Q: The target is a DUF4825 domain-containing protein from Bacillaceae: MLILTLMVLLTGCAANPEKEADITSIEDVSVNTLKENSGTYVGDNSKVQAILQELPGGETIKEIDLSGEMVRVTYGYEKEGKLSESDLNEYWFDGTNVNRKNFYYNAIYLTLLVPNAKEYHFTVDESMVSVSRDKMVAGLSKEFSDFPKGDEIWDRKTVSTFIEEHEGKLTEMATKYQTFFE

The starting binder is a nanobody, numbered sequentially rather than by an antibody scheme: QVQLQESGGGLVQAGGSLRLSCTTSGFSLTKGAISWFRQAPGEEREFVGAIRLARDSTDYADSVKGRFTISRDNAKNTFYLQMNSLKTEDTAVYYCAKVRFGSGARRVEFVKYWGQGTQVTVSS

Structure prediction before any mutation:
Amino acid sequence: MLILTLMVLLTGCAANPEKEADITSIEDVSVNTLKENSGTYVGDNSKVQAILQELPGGETIKEIDLSGEMVRVTYGYEKEGKLSESDLNEYWFDGTNVNRKNFYYNAIYLTLLVPNAKEYHFTVDESMVSVSRDKMVAGLSKEFSDFPKGDEIWDRKTVSTFIEEHEGKLTEMATKYQTFFE
Amino acid sequence: QVQLQESGGGLVQAGGSLRLSCTTSGFSLTKGAISWFRQAPGEEREFVGAIRLARDSTDYADSVKGRFTISRDNAKNTFYLQMNSLKTEDTAVYYCAKVRFGSGARRVEFVKYWGQGTQVTVSS
């Protein structure tokens, strides 16, 4: 009987109401995986996309545009996606500026991992940050005497070691973005 | 089936210790947090502490920092709240909860699943 099949499916669906995808917060990021992406060229679409998907909010990406050596990312709700609109809104607009903290966190790691990207532009609804690589490097170089300079930013071991040694401070700089980058 | 079940509550004298357990099933333990909240009579639920699941990082309310410790046993899908140096002000119903986002570990409004609660009573 179709109703019994539907009831089994409904029971099965009820048994799996929590299959919503989790959204990555800054606190969830594993830099062990991220650091393996050092030395990525902005023109390598698949690698840049993989980096962005591992960063905070990555499950909510609607569009990535890498033209002109800019990393432009639009986040938001997609009707055909696996995430509810309320979950995205609660995540991105939690009253603590997590949207801007995420944007600066992502800019920090793009600066370290994608050295030839010139600018970063992040948008979710009406919230947006646009910041140059030069601005990010200036802020990072001020805080870290060992920030990779010149061709060192392309050396995978140098960048991986830097990330390992400074993960906590890098996170602090993102959460206090006004102090360090604005 | 989603389940969070607290146990280990009871009556204890001030200065004493108690360990609460939260056994979980039916949801992912890879992101977000397992958080502890408490509610005294006539009050709102307040944050006690959390363990963020991706990296096992802990966070505590100032009122319990240094006295309470959260740990997990992955083999048993169980989380513990060790409460030491208990005060009468710690008397409450204690709830474990699954919080959807690690950034929201302190936020009652971001709890996805609540346990049923266990009573802790600290006598003077």
């Amino acid at each position: 009987m179709l109703i019994l099949t539907l009831m089994v499916l409904l029971t099965g669906c009820a048994a799996n109401p929590e299959k919503e995808a989790d959204i990555t917060s800054i606190e969830d990021v594993s830099v062990n995986t991220l650091k393996e992406n050092s030395g990525t060229y902005v023109g390598d679409n698949s690698k840049v996309q993989a980096i962005l998907q591992e960063l905070p909010g990555g499950e909510t990406i609607k569009e990535i545009d890498l033209s002109g050596e800019m990393v432009r990312v639009t986040y938001g709700y997609e009707k055909e996606g696996k995430l509810s609109e309320s979950d995205l809104n609660e995540y991105w607009f939690d009253g603590t500026n997590v949207n801007r903290k995420n944007f600066y966190y992502n800019a920090i790691y793009l600066t370290l991992l994608v050295p030839n990207a010139k600018e970063y532009h992040f948008t979710v609804d009406e919230s947006m940050v646009s910041v140059s690589r030069d601005k990010m490097v200036a802020g990072l170089s001020k805080e870290f005497s060992d920030f990779p300079k010149g061709d060192e930013i392309w050396d995978r071991k140098t960048v991986s070691t830097f990330i390992e040694e400074h993960e906590g401070k890098l996170t602090e700089m993102a959460t206090k973005y006004q102090t360090f980058f604005e | 089936q989603v389940q969070l079940q607290e146990s280990g509550g009871g009556l204890v004298q001030a200065g004493g210790s108690l360990r609460l357990s939260c056994t979980t099933s039916g949801f992912s333990l890879t992101k977000g947090a397992i958080s502890w909240f408490r509610q005294a009579p006539g009050e709102e639920r307040e944050f006690v502490g959390a363990i963020r699941l991706a990296r096992d990082s802990t966070d505590y309310a100032d009122s319990v920092k240094g006295r309470f410790t959260i740990s997990r046993d992955n083999a048993k899908n169980t989380f513990y709240l060790q409460m030491n140096s208990l005060k009468t002000e710690d008397t409450a119903v204690y709830y474990c909860a699954k919080v959807r986002f690690g950034s929201g570990a302190r936020r009652v409004e971001f709890v996805k699943y609540w346990g049923q609660g266990t009573q802790v009573t600290v006598s003077s």

A: Every structure and effect on binding described here comes from computation, not experiment.

Q: The binder's R100, in CDR3, forms a salt bridge with target D87. True or false: R100E strengthens binding.

A: False; predicted binding gets much weaker, and no reliable pose emerges. Reversing the charge probably turns attraction to this acidic patch into repulsion.

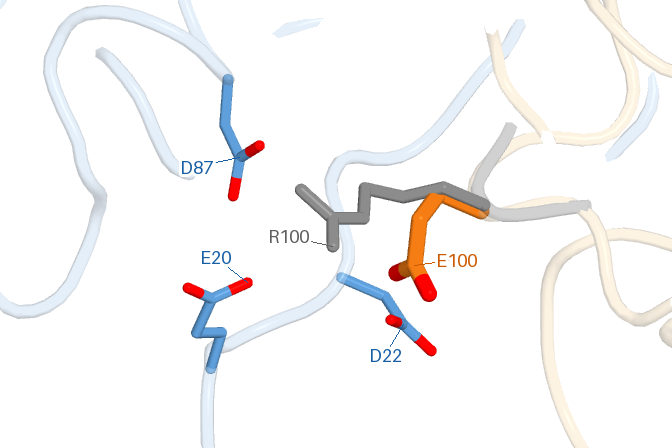
R100E is overlaid on the earlier pose near target E20, D22 and D87, with the old side chain gray, the new one orange and target residues blue. Each close-up shows one of several predicted models, with close polar atoms joined by dashes; the discussion ignores those that don't recur across predictions.

Q: The backbone of G102, in CDR3, hydrogen-bonds to target S25. What happens with G102Q?

A: Predicted binding decreases, and the binder's placement becomes uncertain. Glutamine may be too large for a spot so close to the target.

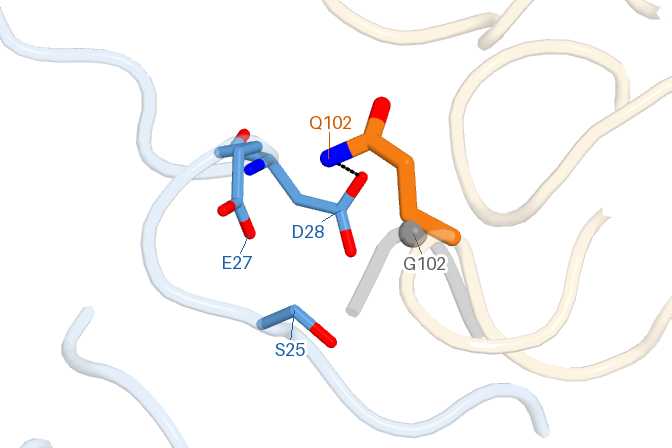
G102Q is shown with target S25, E27 and D28.

Q: R55, in CDR2, forms a salt bridge with target E167. Does R55G enhance binding?

A: No, it sharply reduces predicted binding, leaving no dependable pose. Glycine cannot pair with the acid and may also loosen the loop.

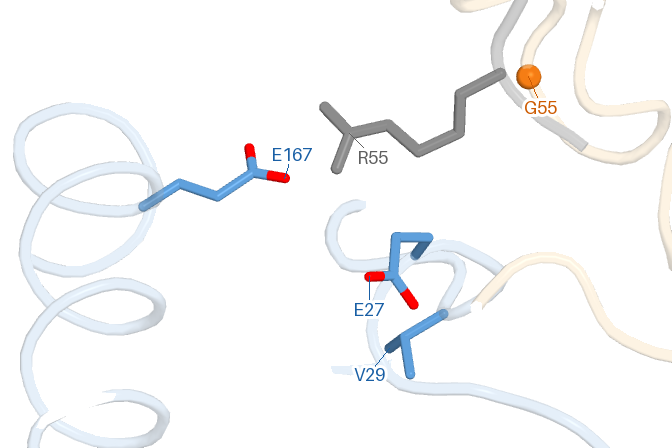
R55G is shown with target E27, V29 and E167.

Q: Y113, in CDR3, makes no consistent target contact. Is binding lower or higher after Y113G?

A: Lower in the prediction, with the pose unresolved. The contacts don't explain this loss. The starting sequence remains the working design.

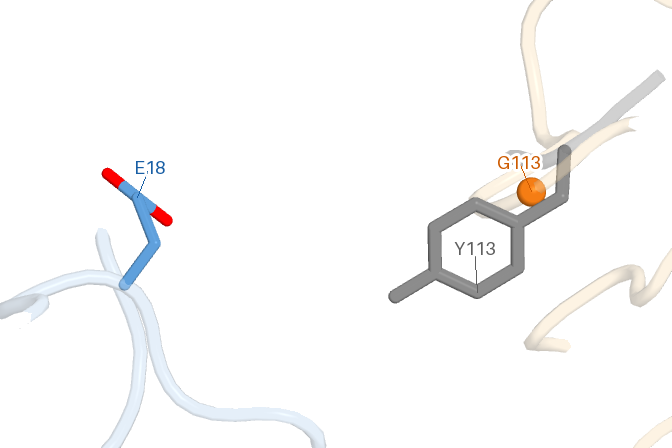
Y113G is shown with target E18.

Q: Back at the arginine that pairs with target E167, evaluate R55K: better binder, worse binder, or equivalent?

A: A better binder, as modelled, so K55 enters the working design. Lysine keeps the salt bridge and hydrogen-bonds to the backbone of target V29, while binder F101 gains contact with target D87. The shorter cation seems to fit more comfortably.

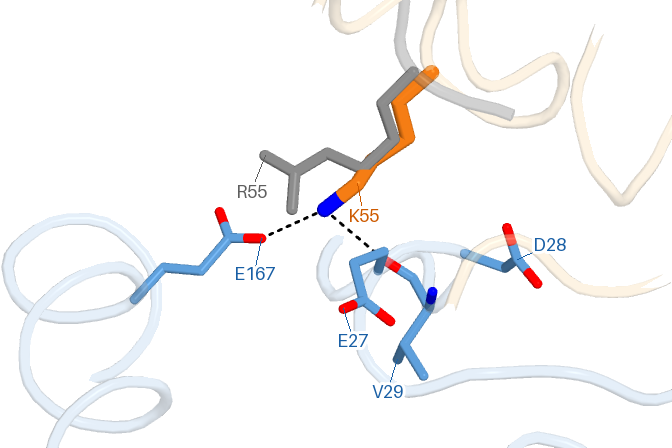
R55K is shown with target E27, D28, V29 and E167.

Q: In CDR3, K98 pairs with target D22 and K112 with target E20, while Y113 lacks a regular partner. True or false: combining K98R, K112N and Y113I strengthens binding.

A: False; computed binding weakens, and the edits are dropped. The binder shifts, with R98 keeping its salt bridge but neither N112 nor I113 engaging consistently. The lost charge at 112 may matter, though this step doesn't isolate it.

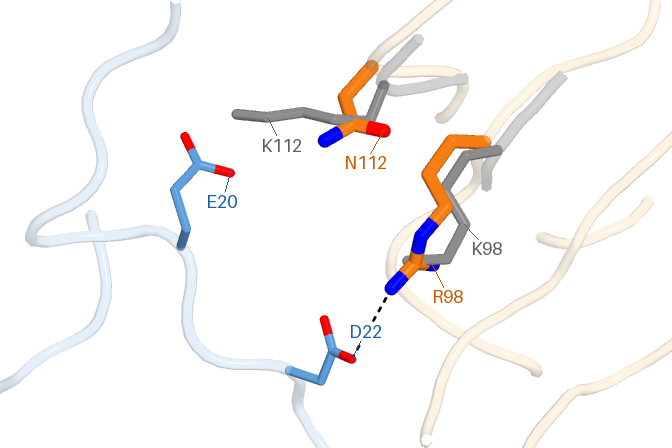
K98R and K112N are shown with target E20 and D22.

Q: K31, in CDR1, rests against the target's D22, hydrogen-bonds to its T24 and pairs with its E59. What does K31Y do to binding?

A: Predicted binding falls steeply, with no convincing pose, so K31 stays. A bulky, neutral ring probably cannot replace lysine among these acids.

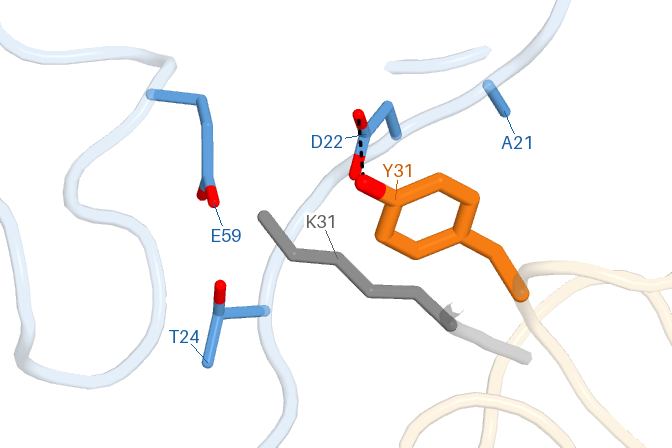
K31Y is shown with target A21, D22, T24 and E59.

Q: In the working design, R100 lies against target E20 and D87, forming salt bridges with both. Does R100H enhance binding?

A: Yes, it greatly enhances predicted binding and is carried forward. H100 touches target E20, hydrogen-bonds to target D22 and makes a backbone-to-backbone hydrogen bond with target I23. Binder K112 now pairs with target D87, although R52 and F101 lose their packing against target E27 and D87, respectively. The compact, polar ring may seat the loop better while lysine takes over the charge pairing.

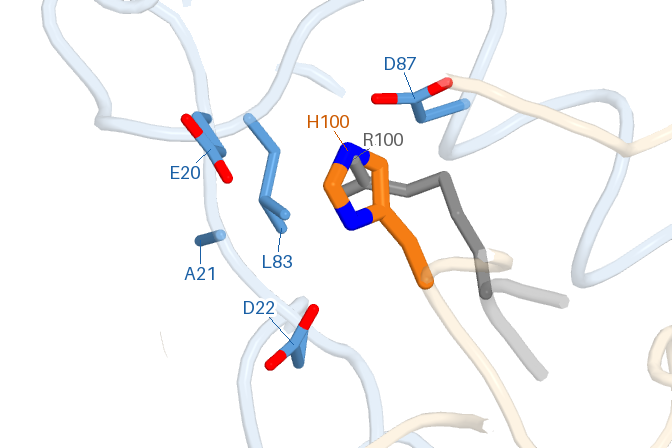
R100H is shown with target E20, A21, D22, L83 and D87.

Q: Alongside those H100 and K112 contacts, G102 still bonds to target S25. Is binding lower or higher after H100R, G102S and K112R together?

A: Lower, by prediction, so the working design stands. R100 pairs with target D87, S102 hydrogen-bonds to target D28, and R112 pairs with target E20. Given the previous step, losing histidine is the likeliest cause.

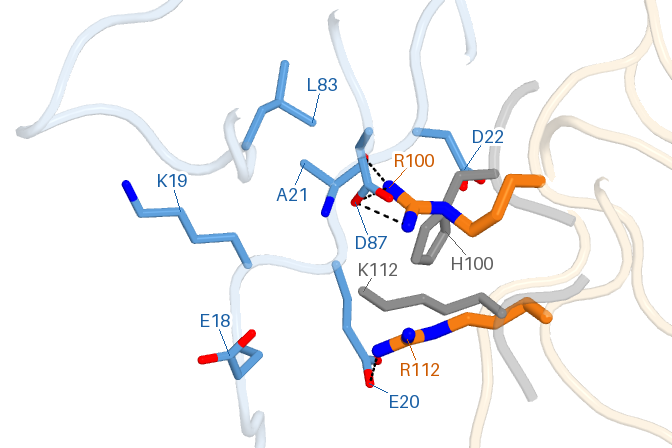
H100R and K112R are shown with target residues including E20, D22 and D87.

Q: G102 and S103 both hydrogen-bond to target S25, and F110, also in CDR3, leans on target E90 and D94. Evaluate G102S, S103H and F110A together: better, worse, or equivalent?

A: Better in the prediction, and all three are kept. Both S102 and H103 still bond to target S25. S102 also touches target E27 and hydrogen-bonds to target D28. H103 nestles against target S25, Y91 and V98, bonding to the Y91 backbone. A110 has no lasting contact, and binder R107 trades a hydrogen bond to the backbone of target D94 for a salt bridge with target E90. The added contacts plausibly outweigh the lost phenyl ring, but no single edit can take the credit.

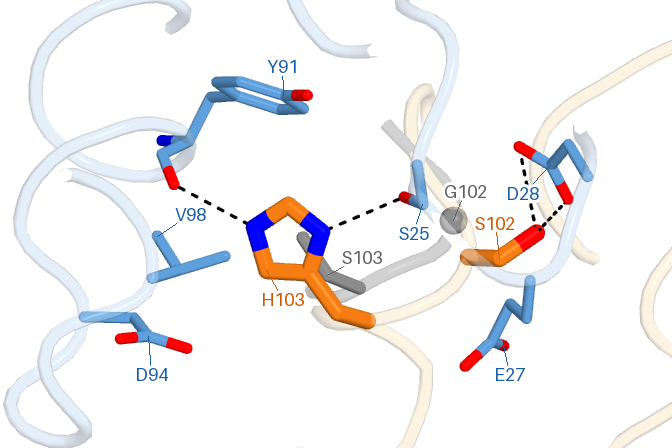
S103H and G102S are shown with target S25, E27, D28, Y91, D94 and V98.

Q: K98 forms a salt bridge with target D22. True or false: K98D strengthens binding.

A: False; modelled binding gets weaker, so K98 stays. D98 pairs with target K19. Binder K112 leaves target D87 for target D22 and the E20 backbone, coming close to the like-charged K19. That rearrangement may cost more than the new pair provides.

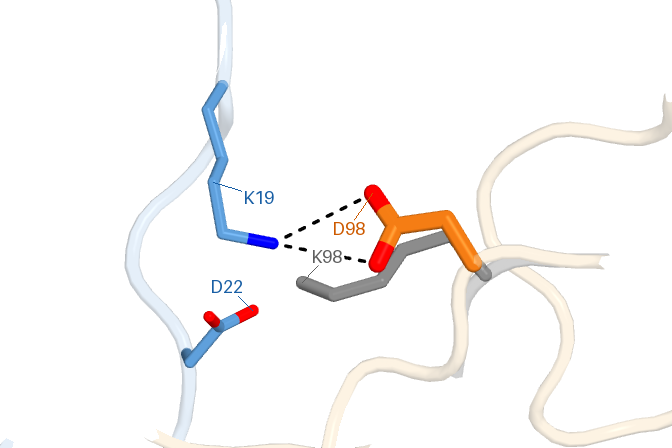
K98D is shown with target K19 and D22.

Q: R107, in CDR3, now pairs with target E90. What happens with R107H?

A: Predicted binding decreases, and R107 is retained. H107 finds no steady partner, probably because it is shorter and mostly uncharged.

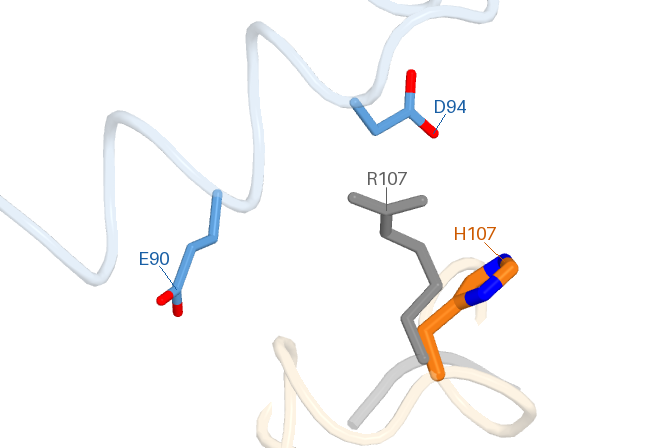
R107H is shown with target E90 and D94.

Q: A54, in CDR2, touches target D28; F101 sits against target I23, E90 and Y91; and H103 bonds to target S25 and Y91. Does combining A54S, F101L and H103I enhance binding?

A: No, it greatly reduces predicted binding and is set aside. The binder adopts a different pose, where S54 only grazes target D22 and L101 contacts target D87, E90 and Y91. I103 still meets target S25, Y91 and V98, but without hydrogen bonds. Losing those bonds and the rings could both contribute.

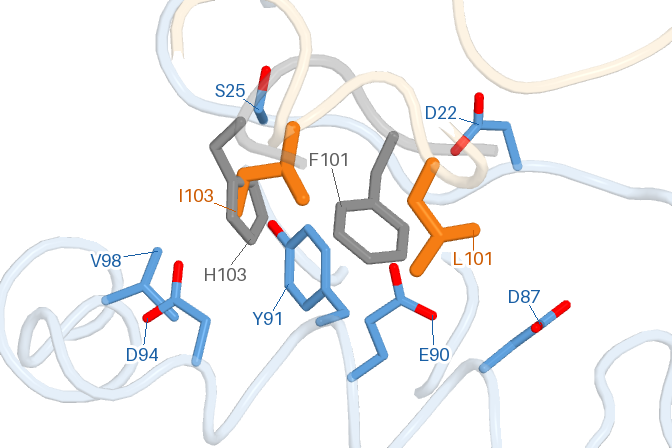
H103I and F101L are shown with target residues including S25, D87, E90, Y91 and V98.

Q: K31 still engages target D22, T24 and E59. Is binding lower or higher after K31Y in the present working design?

A: Far lower, as computed, so lysine stays again. Tyrosine lies against target D22, T24 and D28 without lysine's hydrogen bond or salt bridge. The binder moves, losing the salt bridges of R52 and K98 and the backbone bond of H100. This suggests K31 helps position the other loops.

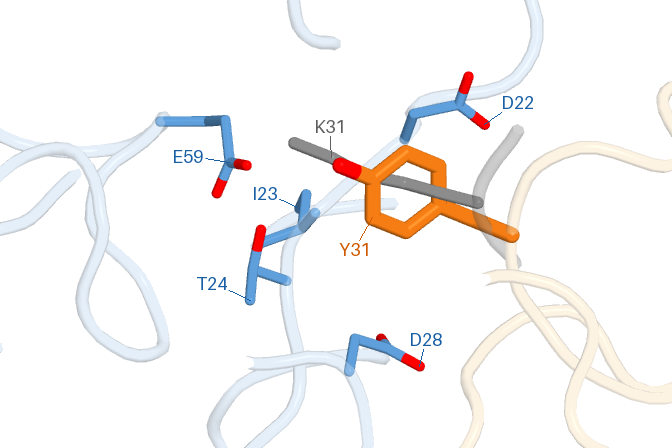
K31Y is shown with target D22, I23, T24, D28 and E59.

Q: H100 bonds to target D22 and I23, S102 to target S25 and D28, and H103 to target S25 and Y91. Evaluate the combined reversions H100R, S102G and H103S: better, worse, or equivalent?

A: Much worse in the prediction, so none is kept. R100 pairs with target E20 and D87, and the bonds to target I23 and S25 survive. These positions lose their bonds to target D22, D28 and Y91, however, and binder R52 loses its salt bridge with target E27. Arginine's charge pairs apparently cannot replace that close polar fit.

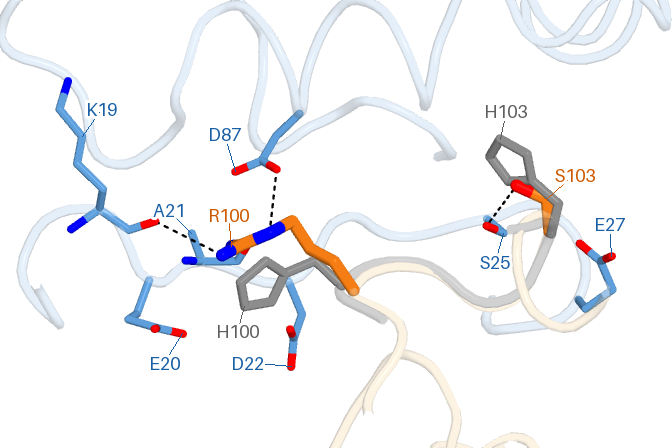
H100R and H103S are shown with target residues including E20, D22, S25, E27 and D87.

Q: S102 contacts target S25, E27 and D28; E109, in CDR3, just brushes target E90; and K112 pairs with target D87. True or false: combining S102T, E109R and K112D strengthens binding.

A: False; predicted binding gets far weaker, and the edits are discarded. R109 pairs with target E90, but D112 has no stable partner. In the shifted pose, the T102 backbone bonds to target D22, and H103 packs against target D94 instead of S25. An acid at 112 or crowding at 102 could be responsible.

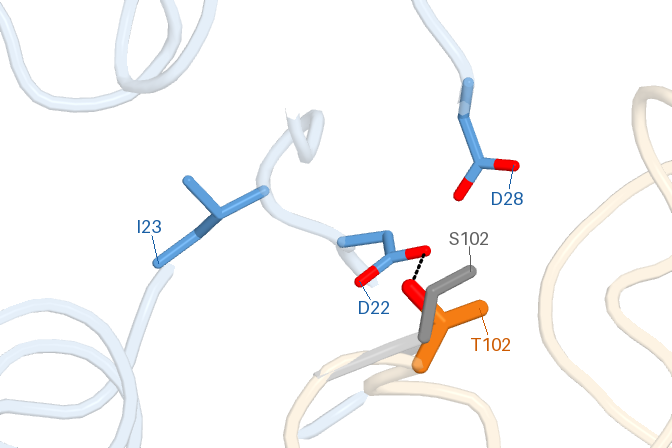
S102T is shown near target D22, I23 and D28, with the old binder overlaid on the new pose.

Q: Which design is best overall?

A: The one carrying R55K, R100H, G102S, S103H and F110A, which has a confidently modelled interface and is predicted to bind far better than the start: QVQLQESGGGLVQAGGSLRLSCTTSGFSLTKGAISWFRQAPGEEREFVGAIRLAKDSTDYADSVKGRFTISRDNAKNTFYLQMNSLKTEDTAVYYCAKVHFSHGARRVEAVKYWGQGTQVTVSS

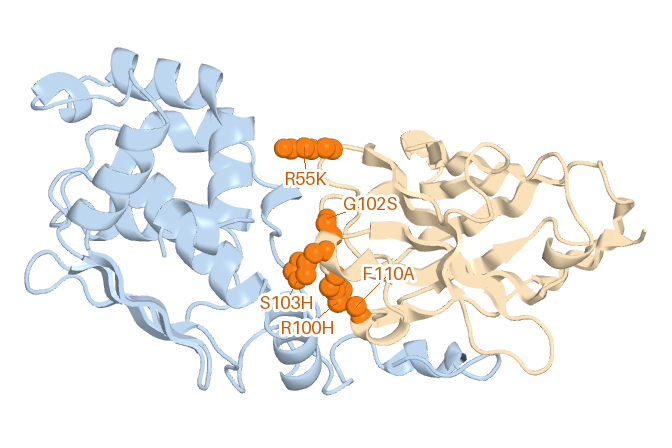
The final complex shows the target in pale blue and the binder in pale orange, with side chains that differ from the start as orange spheres.

Q: What does this target want from a binder?

A: The predictions favor well-placed cations against its acidic surface: K31 for target E59, K98 for target D22 and R107 for target E90. R52 and K112 also form salt bridges, though neither is tested alone. Lysine is preferred at 55, where it ends up bonding to the backbone of target E27 and V29.

In the middle of CDR3, they favor close fit and hydrogen bonding, most clearly through histidine at 100. Combined edits also point to an aromatic F101 against target I23, E90 and Y91, a small, polar S102 by target D28, and H103 against target S25, Y91 and V98.

They disfavor acids at 98 or 100, tyrosine at 31, glutamine at 102, histidine at 107, and glycine at 55 or at 113, whose tyrosine contacts target E20 in the final model.